# Tuning a two-helix binder against a DUF3558 domain-containing protein

The target is a DUF3558 domain-containing protein from Pseudonocardiaceae, and the sequence shown may be one domain of it.

Target sequence: MSKRAVAGLVTSAVLVLTGCAEDSDGQAEPASEVAAESSEVTPESSDAGELSELPHSGAPAVPNPLPESVLAGDPCDALTPDQVEMVLGAEVEGRASDLNELGPGCHWGNVEQTSAFQVRFHTVMKQGLSASYANAQQQAAHFEAIDSLADFPAVEFNDGSEDTGCQVVVGLADEYAVSIGAELGYDAQAEGQDPCEATVTVAEMVVENLKNNAGG

Starting binder sequence: NKETKKILEKKFDEATKVMFEIEALYNFYFNPIVKGSPYSEEEVRETFETKIKEYKELIKELKKEIKKFH

The two are predicted to dock like this:
């Protein structure tokens, strides 16, 4: 599935290309005939042990990690109400956006502007930034490392110059990260604002709050 | 009326929320290299497909309500 098809869902409210996300695996070909020289390859089992060497896939190491306990709370508390209003221009209450496979999240949306953002604590996969490098780097049209975001390595990515949103993932340790996904509102889009710059600003607020929680 | 507008706005926001959830699954899981998860690829794909179905239903409901509004 292309990121353009996913981005189209947000802007057009029409999911036309979900069929493309169904990777056409090359159809099962019963023509796997007995070519005389086919070597048997025994499939190897893959398990979490092979992915325990972090970082991988080009991700940077996190030299000064935060304790994992900073991600034990509710992502809806990752920003204060005043910070949410600063970001969205309106008083918006966060709503849980949990994904068992990735971790807990929170959604804030300003319907009048069609702007929104989500914060997610990536605590389930135990891969930190390595998951972003392994997956999103190969798929995103724009993928750029951020050497220091509130003293932590991070990455931003989206579908390039036509994208009105961005994802920012901040490595808090080699094994866990926080992500911020944002979509620019109507007025911000009309002004030509950079969605990744906007998302980085939100990410800085989130990480500073998490750092403060570690100090307490 | 005002009540109908509020219902439409809540449904639109829910659709946007589900859309972000779809994007998160797409961006962070659909590469086999990331195999440290306690969830299988099949389980994650099932969640992804469920979220797609939810999104399509929300959009269908929004289109229906918009026709009534106009």
């Amino acid at each position: 599935m292309s990121k353009r098809a996913v981005a189209g869902l947000v802007t057009s409210a029409v999911l036309v290309l979900t069929g493309c996300a169904e990777d056409s695996d090359g159809q099962a070909e019963p023509a796997s005939e007995v070519a005389a020289e086919s070597s048997e390859v025994t499939p190897e089992s893959s398990d979490a042990g092979e992915l325990s060497e972090l970082p991988h896939s080009g991700a940077p190491a996190v030299p000064n990690p935060l304790p994992e306990s900073v991600l034990a709370g509710d992502p809806c508390d990752a920003l204060t109400p005043d910070q949410v209003e600063m970001v969205l221009g309106a008083e918006v209450e966060g709503r849980a956006s949990d994904l068992n496979e990735l971790g807990p999240g929170c959604h804030w949306g300003n319907v009048e502007q069609t702007s929104a953002f989500q914060v997610r604590f990536h605590t389930v996969m135990k891969q930190g930034l390595s998951a972003s490098y392994a997956n999103a780097q190969q798929q995103a049209a724009h993928f750029e490392a951020i050497d220091s975001l509130a003293d932590f390595p991070a990455v931003e990515f989206n579908d390039g110059s036509e994208d009105t949103g961005c994802q920012v993932v901040v490595g808090l340790a080699d094994e866990y990260a926080v992500s911020i996904g944002a979509e620019l509102g109507y007025d911000a889009q009309a002004e030509g604002q950079d969605p990744c710059e906007a998302t980085v600003t939100v990410a800085e607020m989130v990480v500073e709050n998490l750092k403060n929680n570690a100090g307490g | 009326n005002k009540e109908t507008k509020k219902i439409l706005e809540k449904k639109f926001d829910e659709a946007t929320k589900v859309m972000f959830e779809i994007e998160a699954l797409y961006n962070f899981y659909f590469n086999p290299i990331v195999k440290g998860s306690p969830y299988s690829e099949e389980e994650v794909r099932e969640t992804f497909e469920t979220k797609i179905k939810e999104y399509k239903e929300l959009i269908k409901e929004l289109k229906k309500e918009i026709k009534k509004f106009h």

Every structure and every change in binding described here comes from computer prediction; nothing was measured in a laboratory.

## Around target Leu99, Glu101 and Met125

Round one edits Lys63 to Tyr, near the end of the binder's second helix. Lys63 has no lasting contact with the target. Predicted affinity increases, and Tyr63 joins the template. The new side chain makes no steady contact either. Instead the binder shifts: its Phe20 now packs on target Phe117, while its Met19 gives up target Val6 and Leu9. The gain may come from this resettling, but the contacts do not settle the matter.

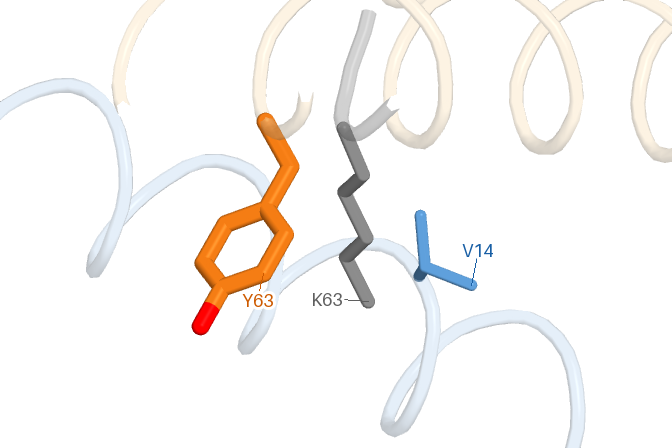
Lys63 to Tyr on the binder, with the old side chain gray, the new one orange and target Val14 blue. Only one of the repeated predictions is pictured each time, with dashes for its possible hydrogen bonds; a bond that most other predictions lack is treated as absent in the text.

Round two combines three edits. Glu21 to Gln, mid first helix, changes a residue that hydrogen-bonds target Ser97 and packs on Leu99. Val34 to Ile, late in the same helix, adds bulk beside target Met125 and Gln127. Tyr55 to Trp, on the second helix, replaces a side chain that hydrogen-bonds the backbone of target Val10. The modelled interface deteriorates sharply, so the template stands. The binder adopts a different pose, in which Gln21 meets target Tyr186, Ile34 packs on Ala116, Gln118, Gly181 and Ala182, and Trp55 holds nothing steadily. Losing Glu21's charge and polar contact may contribute, but the three edits cannot be separated.

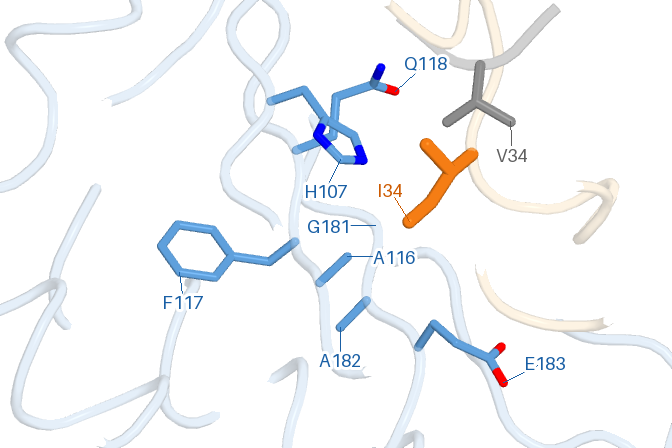
Val34 to Ile, one of the round's edits, near target Ala116, Gln118, Gly181 and Ala182.

Round three places larger side chains at two small positions on the first helix: Ala24 to Leu, lightly touching target Leu99, Leu102 and Arg120, and Gly36 to Phe, lightly touching target Val124 and Met125. This variant is expected to be a much weaker binder, and the template is unchanged. The model finds no arrangement it trusts, so new contacts cannot be read. Crowding is a plausible reason, since both replacements are far bulkier.

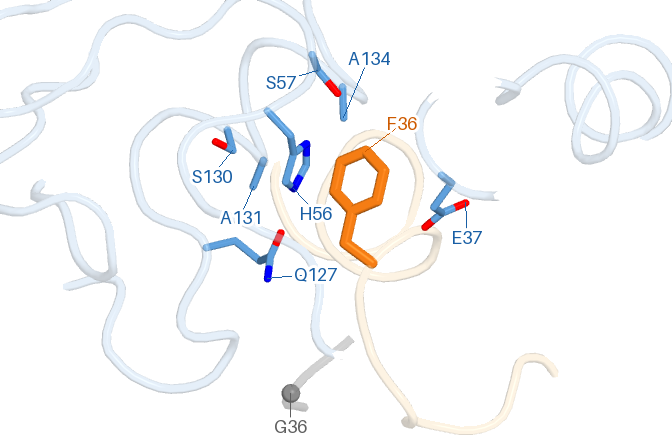
Gly36 to Phe, laid onto the earlier pose near target Gln127, Ser130, Ala131 and Ala134.

Round four pairs Asn31 to Glu, late in the first helix beside target Asn135 and Gln138, with Thr47 to Leu on the second helix, where Thr47 hydrogen-bonds and packs on target Glu101. Computed binding goes down by a large margin; neither edit is kept. Glu31 still only grazes Asn135, and Leu47 packs on Glu101 without the hydrogen bond. Binder Phe20, Tyr39 and Val44 also lose contacts with target Phe117, Val124 and Glu101. Leu cannot replace Thr's polar contact, which may be part of the cost.

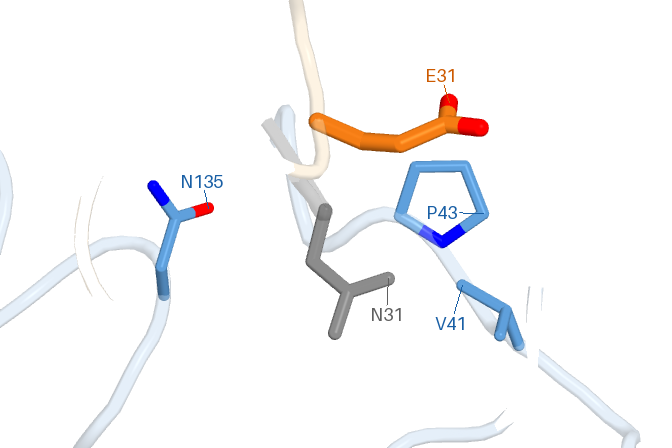
Asn31 to Glu on the binder, with target Val41, Pro43 and Asn135.

## Around target Gln127 and Val111

Round five edits Lys35 to Asn, near the end of the first helix. Lys35 packs on target Ser52, and its backbone hydrogen-bonds target Gln127. Predicted affinity barely moves, and the template keeps Lys35. Asn35 holds neither contact after a shift in pose, which suggests that both are dispensable in the model.

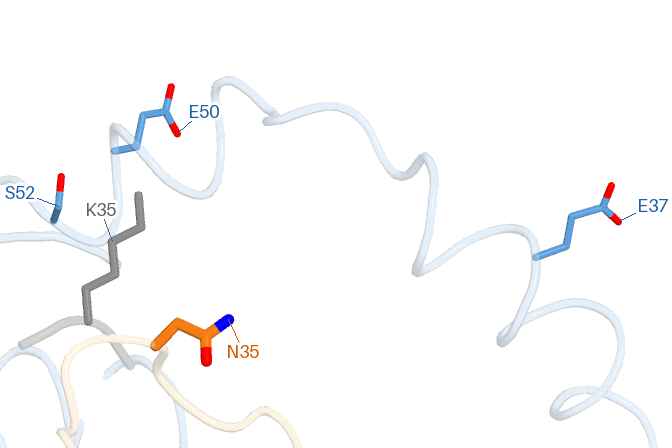
Lys35 to Asn on the binder, with target Glu37, Glu50 and Ser52.

Round six works at the start of the first helix: Lys5 to Arg, at a position without steady contact, and Glu9 to Tyr, where Glu9 packs on target Val111. The modelled interface is essentially level with the template, which does not change. Arg5 remains without a steady partner, while Tyr9 packs on both Val111 and Glu112. The aromatic ring offers more surface, but any benefit seems too small to show.

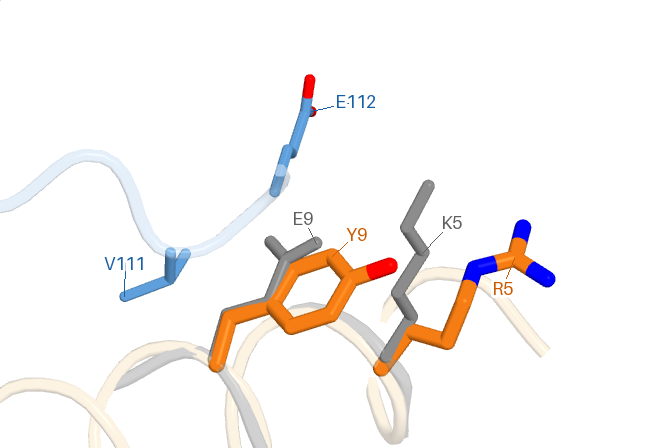
Lys5 to Arg and Glu9 to Tyr, with target Val111 and Glu112.

Round seven makes three edits. Phe12 to His replaces a nonpolar ring packed on target Thr114. Lys35 to Phe returns to the residue near target Ser52 and Gln127. Tyr55 to Phe removes the hydroxyl from a side chain that hydrogen-bonds the backbone of target Val10. The result is expected to be a far weaker binder, and the template holds. No trustworthy pose emerges. His is more polar than Phe, which may suit position 12 poorly, though blame cannot be assigned among the three.

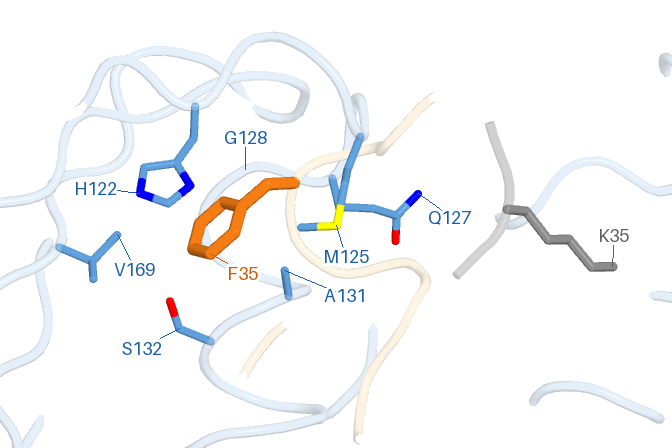
Lys35 to Phe, laid onto the earlier pose near target Met125, Gln127, Ala131 and Val169.

Round eight changes Tyr29 to Met, where Tyr29 packs on target Met125; Phe30 to Ile, where Phe30 brushes target Asn135; and Glu43 to Leu, on the second helix, where Glu43 grazes target Glu101. Computed binding stays about where it was, so all three edits are set aside. Met29 packs on Glu101 and its backbone hydrogen-bonds Asn135; Ile30 packs on Gln127 and Ala131; Leu43 has no steady contact. Elsewhere, binder Phe20, Val34 and Pro38 lose packing while Tyr39 gains contacts. These gains and losses may roughly cancel.

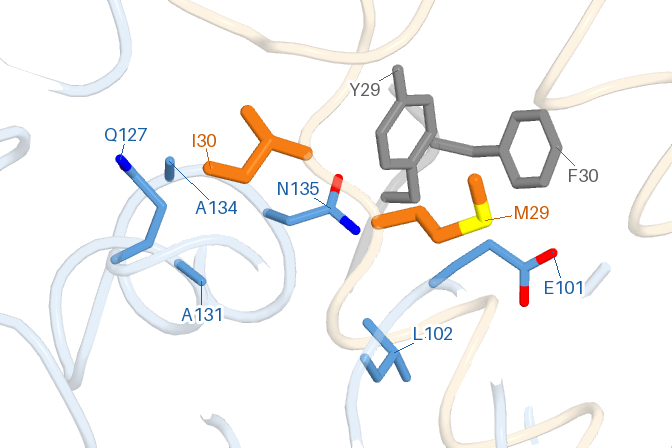
Tyr29 to Met and Phe30 to Ile, with target Glu101, Gln127, Ala131 and Asn135.

Round nine trims Ile59 to Val on the second helix, at a position with no steady target contact. No meaningful change in affinity is predicted, and Ile59 stays in the template. Val59 makes no steady contact either, although the backbone of binder Tyr26 gains a hydrogen bond to target Gln139. The two side chains are similar in size and nonpolar, which fits the flat result.

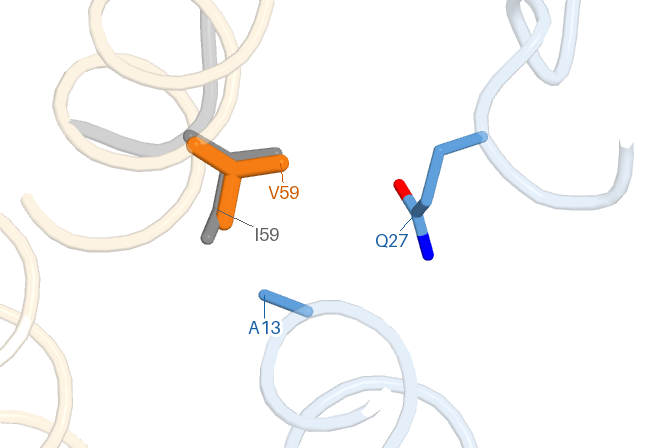
Ile59 to Val on the binder, with target Ala13 and Gln27.

## Around target Arg95, His107 and Asn100

Round ten joins two edits. Asp13 to Asn, on the first helix, gives up a negative charge that forms a salt bridge with target Arg95; Asp13 also hydrogen-bonds His107 and packs on Val111. Tyr39 to His, in the loop between the helices, replaces a ring packed on target Asn100, Glu101 and Val124. This pair is expected to be a stronger binder, and both edits enter the template. Asn13 packs on Arg95, His107 and Gly109, and hydrogen-bonds the backbone of Gly109. His39 hydrogen-bonds the backbone of Asn100. Binder Glu14 loses its salt bridge with Arg95, yet Phe12 gains packing on Gly109 and Asn110. New polar contacts may outweigh the lost charge pairing, but the edits' shares are unknown.

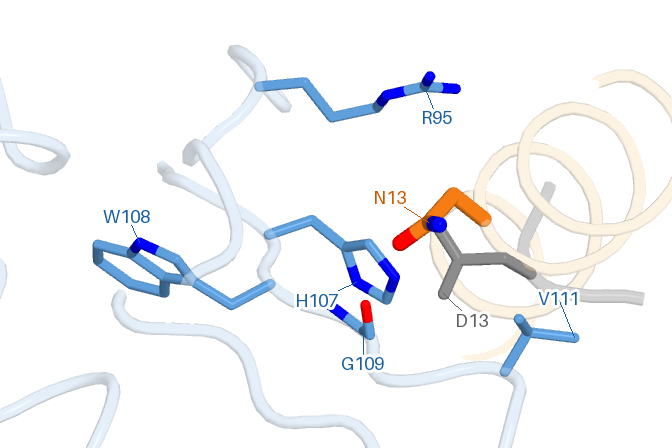
Asp13 to Asn on the binder, with target Arg95, His107, Gly109 and Val111.

Round eleven edits Tyr55 to Lys on the second helix, where Tyr55 now packs on target Ala13. The prediction shows no clear gain or loss, and Tyr55 is retained. Lys55 has no steady contact. Binder Asn13 loses packing on Arg95 and His107, while Thr16, Leu25 and Asn27 pick up contacts with Ala116, Glu101 and Ala136. The packing on Ala13 therefore seems expendable.

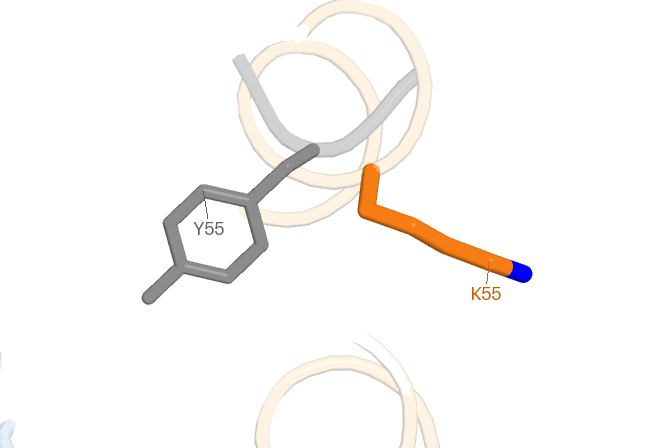
Tyr55 to Lys on the binder, where no target residue lies close enough to be drawn.

## Around target Met125, Asn135 and Thr114

Round twelve combines Tyr29 to Gln, replacing a ring packed on target Met125, with Tyr63 to Lys, at a position still without steady contact. Predicted affinity falls steeply, and the template keeps both tyrosines. The pose is different: the backbone of Gln29 hydrogen-bonds Asn135, while Lys63 forms a salt bridge with Glu183, hydrogen-bonds Gln189 and the backbone of Leu184, and packs on Thr114. Such local contacts look favorable, so they do not explain the fall.

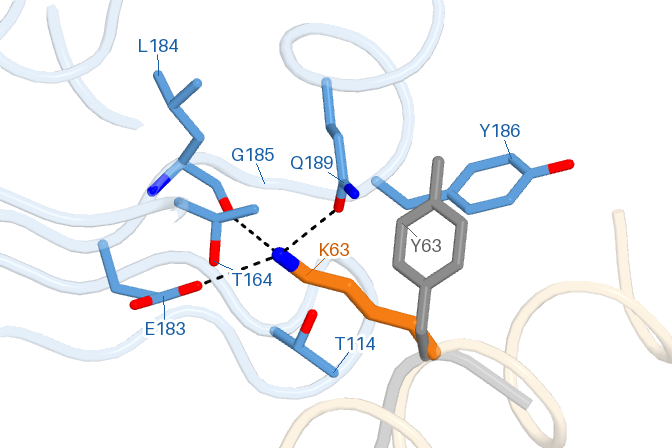
Tyr63 to Lys on the binder, with target Thr114, Glu183, Leu184 and Gln189.

Round thirteen makes three edits on the first helix. Lys5 to Tyr gives up a salt bridge with target Glu112. Asn27 to Asp alters a residue that packs on Phe157 and whose backbone hydrogen-bonds Ala136. Val34 to Phe enlarges a side chain packed on Met125 and Gln127. The modelled interface neither improves nor deteriorates appreciably, and the template is untouched. Tyr5 hydrogen-bonds Glu112 and packs on it and Val111; Asp27 keeps Phe157; Phe34 keeps Met125 alone. Binder Phe28 gains packing, but Tyr26 loses Gln139, so the trades may balance.

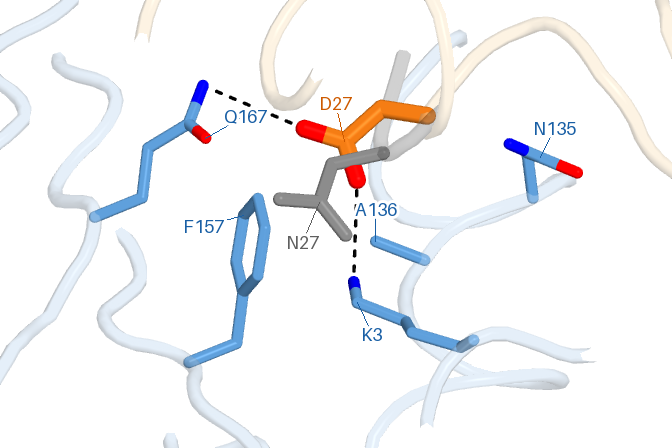
Asn27 to Asp on the binder, with target Asn135, Ala136 and Phe157.

Round fourteen repeats Tyr29 to Gln and Tyr63 to Lys, and adds Asn31 to Asp. Asn31 packs on target Ala134 and Asn135 and hydrogen-bonds the backbone of Ala134. Computed binding goes up, and all three edits are carried forward. Gln29 hydrogen-bonds the backbone of Glu101 and packs on Glu101, Leu102 and Met125. Lys63 again pairs with Glu183 and reaches Leu184 and Gln189; opposite charges make this pairing plausible. Only Asn31 to Asp separates this variant from round twelve's, so it makes the difference alongside the other two. Why is unclear: Asp31 keeps just a backbone hydrogen bond to Asn135.

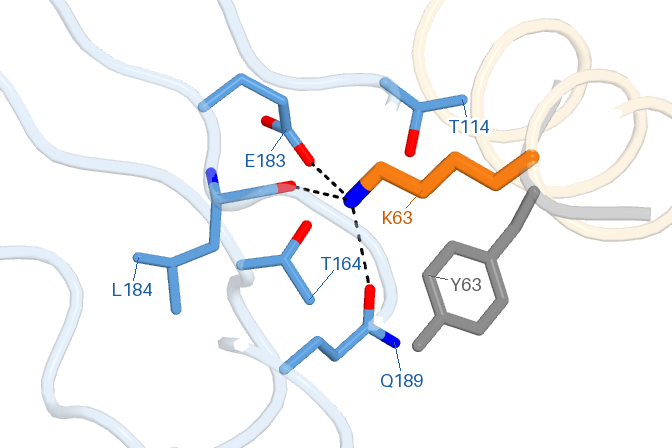
Tyr63 to Lys on the binder, with target Thr114, Glu183, Leu184 and Gln189.

## Around target Arg95, Val111 and Asp159

Round fifteen pairs Glu14 to Trp, replacing a salt bridge with target Arg95, with Leu25 to Ile, where Leu25 packs on Leu99 and Leu102. The variant is predicted to bind about as well as the template, which remains in place. Trp14 packs on Cys20 and Gln27, while Ile25 packs on Ala31 and Leu99. Fresh packing by the large Trp ring may offset the lost charge pair.

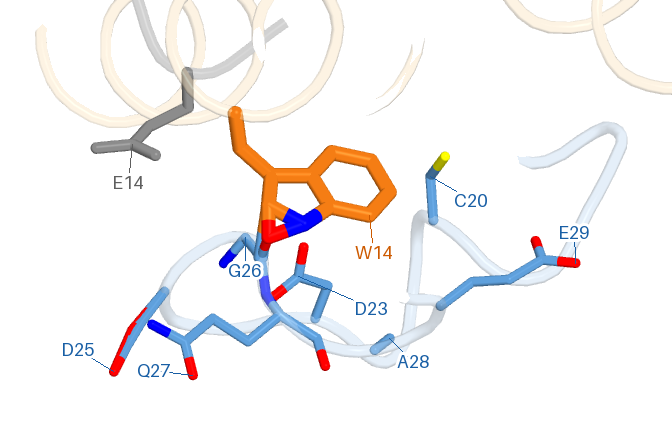
Glu14 to Trp on the binder, with target Cys20, Asp23, Gln27 and Glu29.

Round sixteen cuts Phe12 to Ala on the first helix. Phe12 packs on target Val111, Thr114 and Ser115. Alone, this edit makes the design a much weaker predicted binder, and Phe12 stays. Ala12 touches only Val111, and the whole pose changes. The loss of a large nonpolar surface is the likely reason.

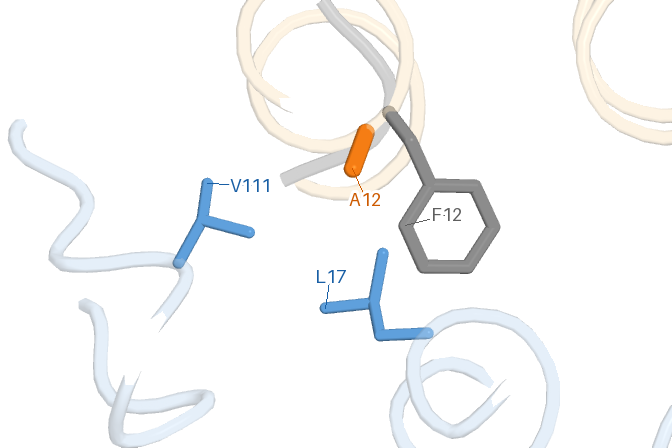
Phe12 to Ala on the binder, with target Leu17 and Val111.

Round seventeen changes Lys56 to Gln on the second helix. Lys56 forms salt bridges with target Asp159 and Asp163. The modelled interface deteriorates greatly, and Lys56 is kept. Gln56 merely grazes Leu9 in a different pose. Gln carries no charge, so it cannot replace the pairing with two acidic residues, a probable source of the loss.

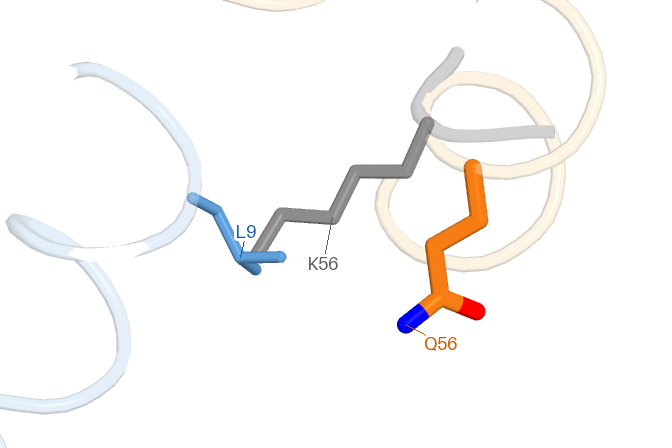
Lys56 to Gln on the binder, with target Leu9.

## The assembled interface

The best design is the one from round fourteen, predicted to be a far stronger binder than the start. It differs by Asp13 to Asn, Tyr29 to Gln, Asn31 to Asp and Tyr39 to His. Position 63 has returned to its original Lys, which now has steady partners.

Best binder sequence: NKETKKILEKKFNEATKVMFEIEALYNFQFDPIVKGSPHSEEEVRETFETKIKEYKELIKELKKEIKKFH

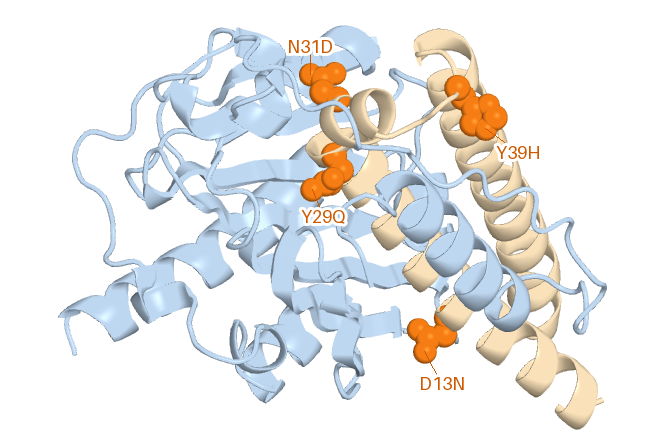
The whole complex, with the target pale blue, the binder pale orange and the side chains that differ from the start shown as orange spheres.

## What this target wants from a binder

The predictions favor a large nonpolar ring at binder position 12, against target Val111 and Thr114, and a positive charge at position 56, facing Asp159 and Asp163. These are the clearest lessons, because single edits test them. Shrinking the ring or neutralizing the charge is best avoided.

At position 13, Asn is favored over Asp near His107, though it arrives together with His39. Gln29, Asp31 and Lys63 work as a set: without Asp31, the other two are predicted to do badly. An acid at 31 is no guarantee, since Glu31 fails alongside Leu47. Lys63 suits Glu183, but its value depends on the surrounding pose, as Tyr63 outranks it in the starting design.

More tentatively, the predictions favor keeping Glu21 near Ser97, Thr47 near Glu101, and small residues at 24 and 36; changes there fail only in combinations. Binder Phe20, Leu25 and Phe28 supply nonpolar packing in the best model, but only Leu25 is edited, and Ile appears tolerated there. Positions 5, 9 and 59 accept the changes tried, and 35 and 55 accept some, so they look like less promising places to seek large gains.